# Mutating a minibinder against a ribonuclease R winged-helix domain-containing protein

Our target is a ribonuclease R winged-helix domain-containing protein from Pseudomonadota.

Target sequence: MGLAEHKREDRRLLILKALASENDYAISDMVIRSMLREYGHSESADTIRTDIAWLDEQGLVTSERVGVATVAIITDRGLDVANGHSIVPGVRRPRPGECNG

Starting binder sequence: SDADLIEFLEELLEFLEYLLEQADENEEIIGILIRVVLKFFRYLSKYFDDDEEFRRAFRRVRRQDPGSPHEERRKFLEDAIRLIRRLLREIRSR

Every structure and outcome here is computed, so what we say about binding is prediction rather than measurement.

## 1. Y43E

We begin in the binder's second helix with Y43E, which scores above the starting design. The tyrosine rests against target S34 and hydrogen-bonds to target E38. Glutamate hydrogen-bonds to S34 instead and also touches target V31, while binder K39 gains a hydrogen bond to the backbone of target A26. These gains apparently outweigh placing a negative charge near E38. We keep Y43E.

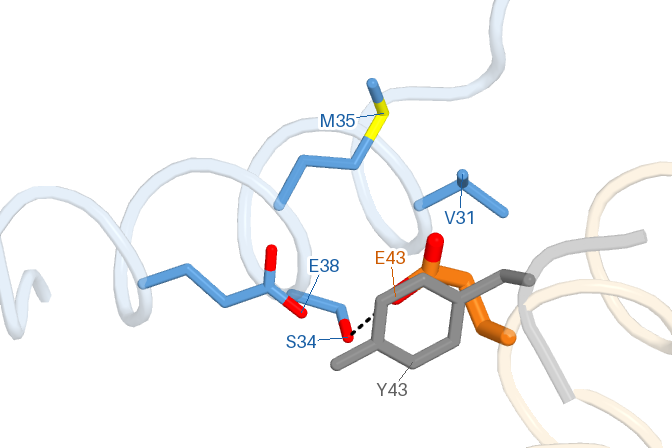
Y43E beside target V31, S34, M35 and E38, with the old side chain gray, the new one orange and target residues blue. Here and below, any dashes link polar atoms that lie close in one sampled model; the text follows the consensus of the predictions, so the two can differ.

## 2. E7K and K46I

Pairing E7K in the first helix with K46I in the second scores far below the best design so far. Binder E7 forms a salt bridge with target R33, as binder K46 does with target E38. With one charge reversed and the other removed, no reliable complex is predicted. Either mutation could be responsible.

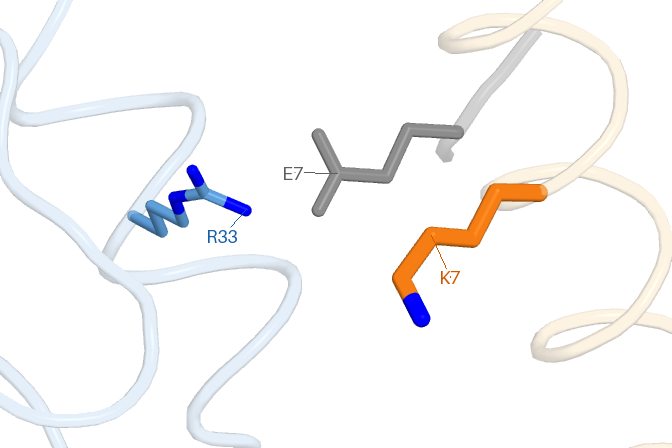
E7K beside target R33.

## 3. D4E

D4E, early in the first helix, scores below the best design so far. Aspartate lies against target R37, and the longer glutamate keeps that contact and adds a salt bridge. That looks favorable, so the contacts don't explain the drop.

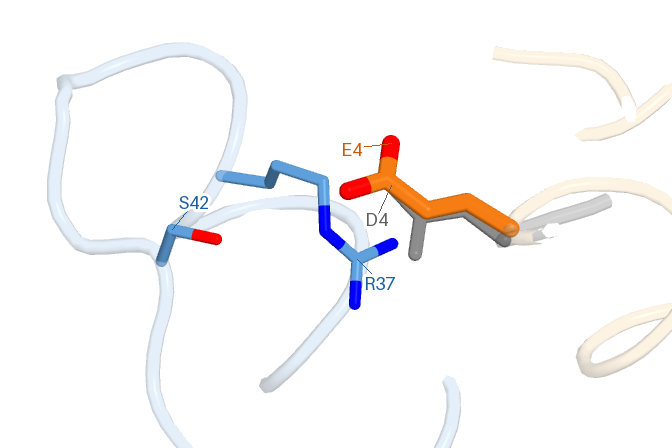
D4E with target R37 and S42.

## 4. K39A

With K39A in the second helix, the design scores about level with the best so far. Lysine makes salt bridges with target E22 and D24 and a backbone hydrogen bond with target A26, whereas alanine just touches target I27. Binder R35 picks up a salt bridge with D24, which may compensate. We stay with lysine.

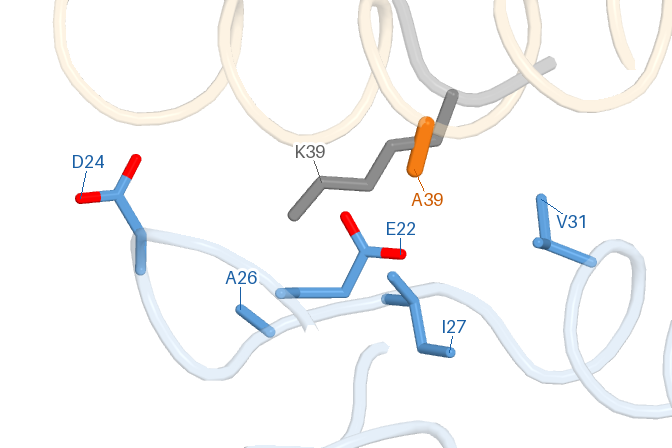
K39A among target E22, D24, A26, I27 and V31.

## 5. F8Y and F40K

F8Y and F40K, one in each contacting helix, together score far below the best design so far. Binder F8 covers target V31 and S34, and binder F40 covers target M30 and V31. The mutant cannot be placed with confidence, perhaps because this largely nonpolar patch is a costly place to bury a hydroxyl or a charge.

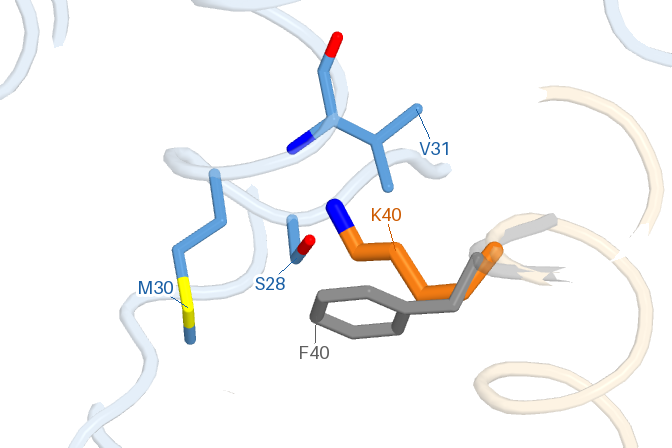
F40K with target S28, M30 and V31, the variant laid onto the earlier design's pose.

## 6. L33A

Shortening a second-helix side chain with L33A scores above the best design so far. Leucine sits against target V66, which alanine only grazes, and binder R35 gains a salt bridge with target D24. The smaller residue may let the helix settle differently. We carry L33A forward with Y43E.

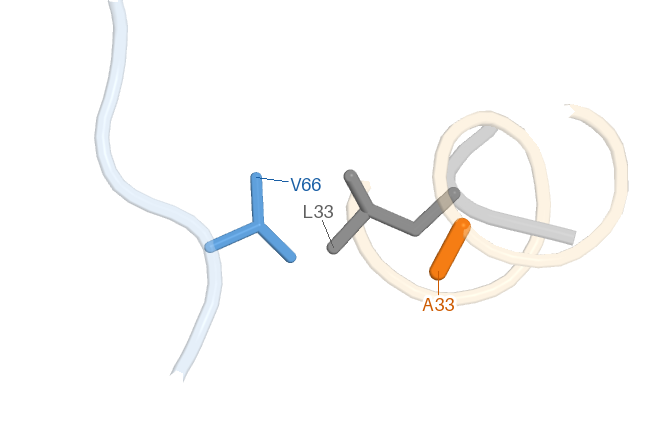
L33A beside target V66.

## 7. R42L

R42L, also in the second helix, scores far below the best design so far. Arginine forms a salt bridge with target E22, while leucine finds no lasting partner. Packing shifts elsewhere too, but the lost charge pair is the likeliest cause.

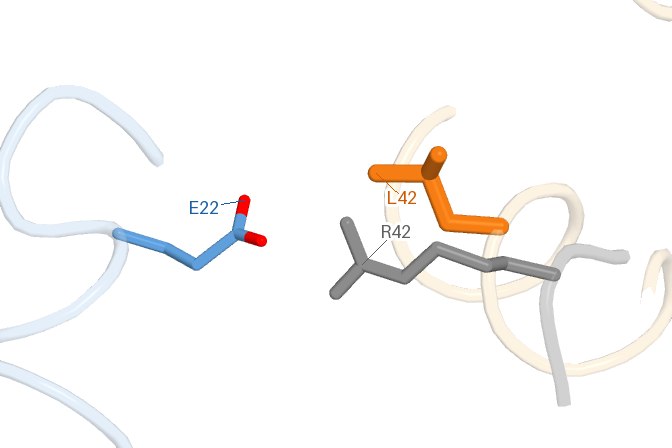
R42L beside target E22.

## 8. R35E and E43A

The second-helix pair R35E and E43A scores far below the best design so far. One mutation puts an acid where arginine paired with target D24, and the other removes the group that hydrogen-bonds to target S34. The prediction settles on no dependable arrangement, and we cannot separate the two effects.

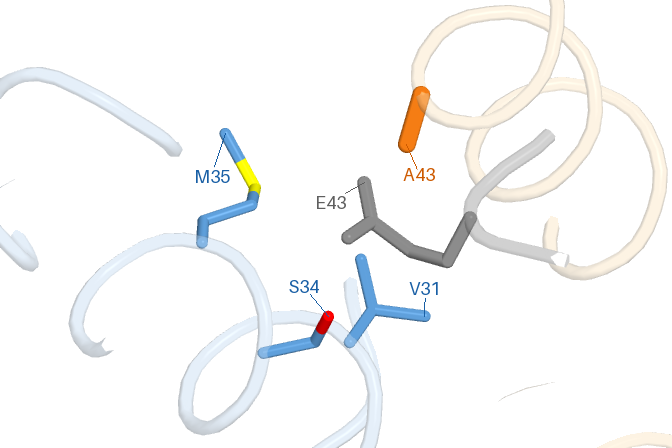
E43A with target V31, S34 and M35.

## 9. L12F and A33N

Combining L12F in the first helix with A33N in the second scores far above the best design so far. Binder position 12 has no consistent target contact before or after, and position 33 still only brushes target V66. Binder V36 gains contact with target V71, while binder R35 loses its salt bridge to target D24.

These contacts hardly explain so large a gain. A change in how the binder's helices fit together is possible, but neither mutation can take the credit alone. We keep both, along with Y43E.

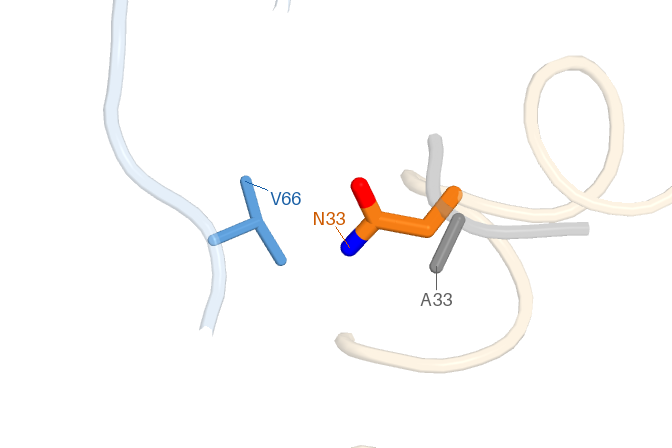
A33N beside target V66.

## 10. E11K and E43F

With E11K in the first helix and E43F in the second, the design scores far below the best so far. Lysine still touches target M30 but brings a positive charge near target R33. Phenylalanine stays against target S34, without the hydrogen bond or the contact with target V31. Repulsion and lost bonding may both contribute.

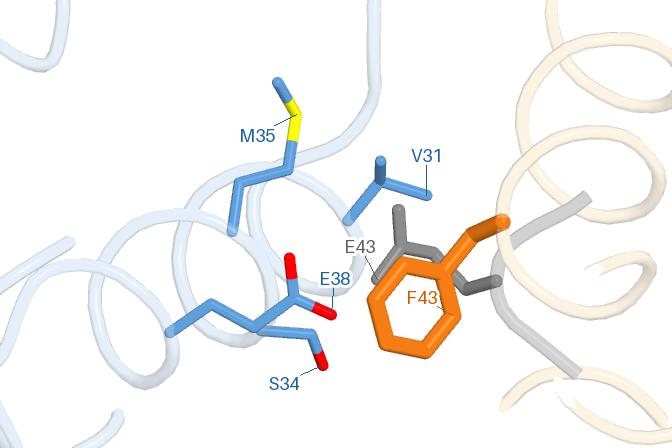
E43F with target V31, S34, M35 and E38.

## 11. K39P

K39P scores below the best design so far. Proline still touches target E22 and V31 but gives up lysine's salt bridges and hydrogen bond. Alanine loses those too without an evident cost, so proline's tendency to disturb a helix may be the difference.

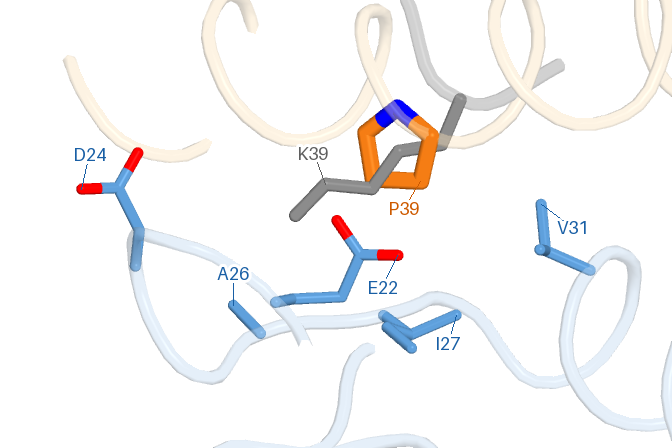
K39P among target E22, D24, A26, I27 and V31.

## 12. F8S and F15W

Two first-helix mutations, F8S and F15W, score far below the best design so far. Binder F8 spans target M30, V31 and S34, and binder F15 meets target V66 and A69. Serine removes a nonpolar ring and tryptophan may crowd its site, but with the mutant's placement uncertain, both explanations are inferences.

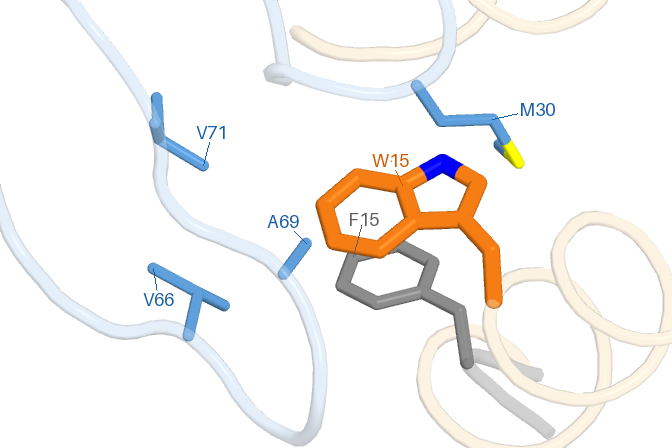
F15W with target M30, V66, A69 and V71.

## 13. E11W and Y18A

On the same helix, E11W with Y18A scores far below the best design so far. Binder E11 lies against target M30, and binder Y18 against target V66 and G67. No trustworthy complex emerges, which could reflect added bulk at the first site, a missing ring at the second, or both.

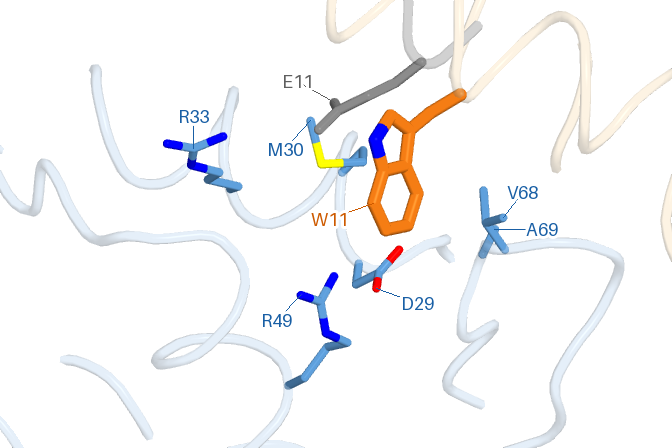
E11W with target D29, M30, R33, R49, V68 and A69.

## 14. D4Q

D4Q scores about the same as the best design so far. Neutral glutamine stays against target R37 but loses the salt bridge that aspartate makes in this design, suggesting that this charge pair is dispensable. We retain aspartate.

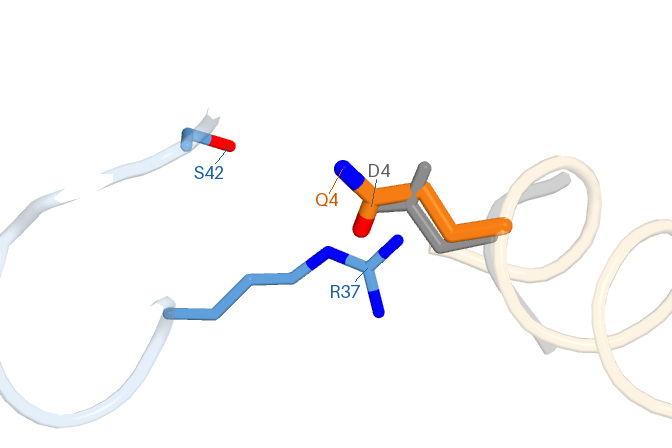
D4Q with target R37 and S42.

## 15. F8Y

On its own, F8Y scores far below the best design so far. We add just one hydroxyl to the ring covering target M30, V31 and S34, and the binder no longer has a reliable predicted position. The site probably lacks room or a partner for that group. This mutation could therefore be enough to explain design 5.

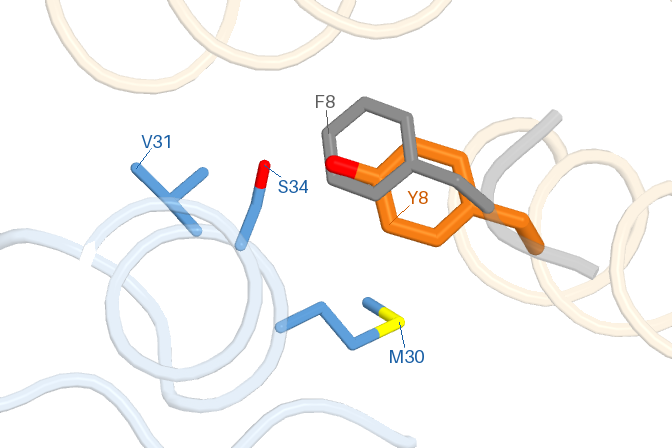
F8Y with target M30, V31 and S34.

## 16. F15Y

Further along the helix, F15Y scores below the best design so far. Both rings contact target V66 and A69. Elsewhere, binder F40 gains target S28 and binder K39 loses target V31. The hydroxyl may suit its nonpolar neighbors poorly, though the contacts show no clear cause.

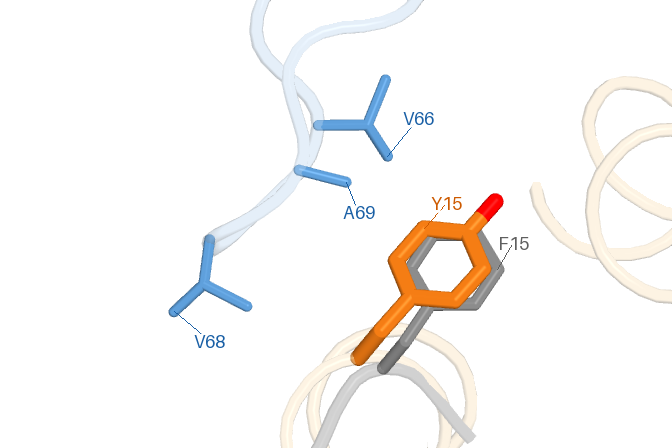
F15Y with target V66, V68 and A69.

## 17. K39L and K46Y

Replacing two second-helix lysines, with K39L and K46Y, scores below the best design so far. Leucine lies against target E22, Y25 and I27, tyrosine scarcely reaches target E38, and both positions lose their salt bridges. Since position 39 tolerates alanine, we might suspect K46Y, but no design isolates it.

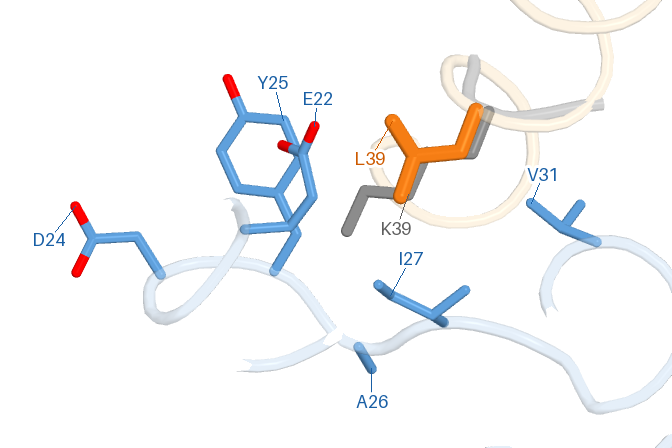
K39L among target E22, D24, Y25, A26, I27 and V31.

## 18. F8W and E11R

The design carrying F8W and E11R scores far below the best so far. Tryptophan trades phenylalanine's packing for a hydrogen bond to the backbone of target M30, while arginine keeps glutamate's contact with that residue. Binder D4 stops packing against target R37, and binder E7 loses its salt bridge with target R33. The larger ring or the reversed charge may displace the first helix.

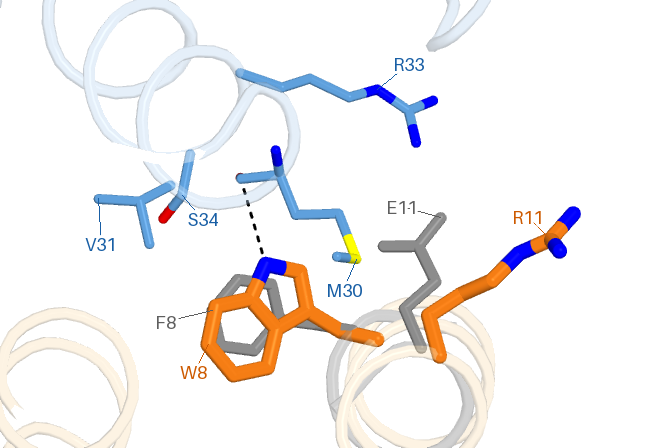
F8W and E11R with target M30, V31, R33 and S34.

## 19. F40N

F40N scores below the best design so far. Asparagine still touches target M30 and adds a hydrogen bond to target S28, but loses target V31. Binder K39 also loses V31, along with its hydrogen bond to target A26. The new polar bond seems a poor exchange for the ring's nonpolar coverage.

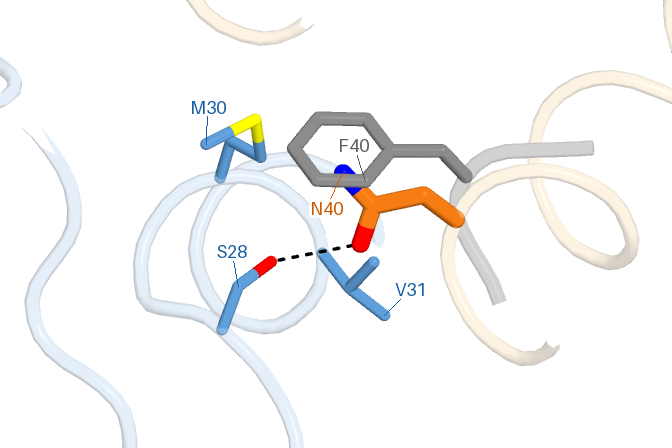
F40N with target S28, M30 and V31.

## What this target wants from a binder

The best overall is design 9, which scores far above the start and has a confidently predicted interface. Relative to the starting sequence, it carries L12F, L33N and Y43E.

Final sequence: SDADLIEFLEEFLEFLEYLLEQADENEEIIGINIRVVLKFFRELSKYFDDDEEFRRAFRRVRRQDPGSPHEERRKFLEDAIRLIRRLLREIRSR

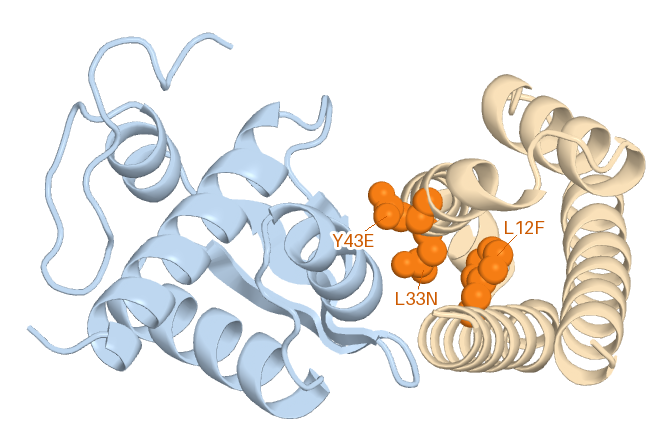
The final complex, with the target pale blue, the binder pale orange and side chains that differ from the start as orange spheres.

The predictions favor phenylalanines at binder positions 8 and 40, covering target M30 and V31. Position 8 looks especially strict, since even tyrosine is costly. A second patch, around target V66, A69 and V71, is met by binder F15, Y18 and V36, with phenylalanine preferred over tyrosine at 15.

Around these patches, the predictions favor binder R42 opposite target E22, and a glutamate at 43 that hydrogen-bonds to target S34. Binder E7 opposite target R33, E11 against target M30 and K46 opposite target E38 also look worth keeping, though they are changed only in double mutants. The charges at binder positions 4 and 39 appear less important. Binder F12 and N33 are favored as a pair, despite making little contact with the target.

What the predictions disfavor is making the central rings more polar, replacing binder R42 with a nonpolar residue, or putting proline at binder position 39. Reversing the charges near target R33 and D24 also looks risky, although that evidence comes only from paired mutations.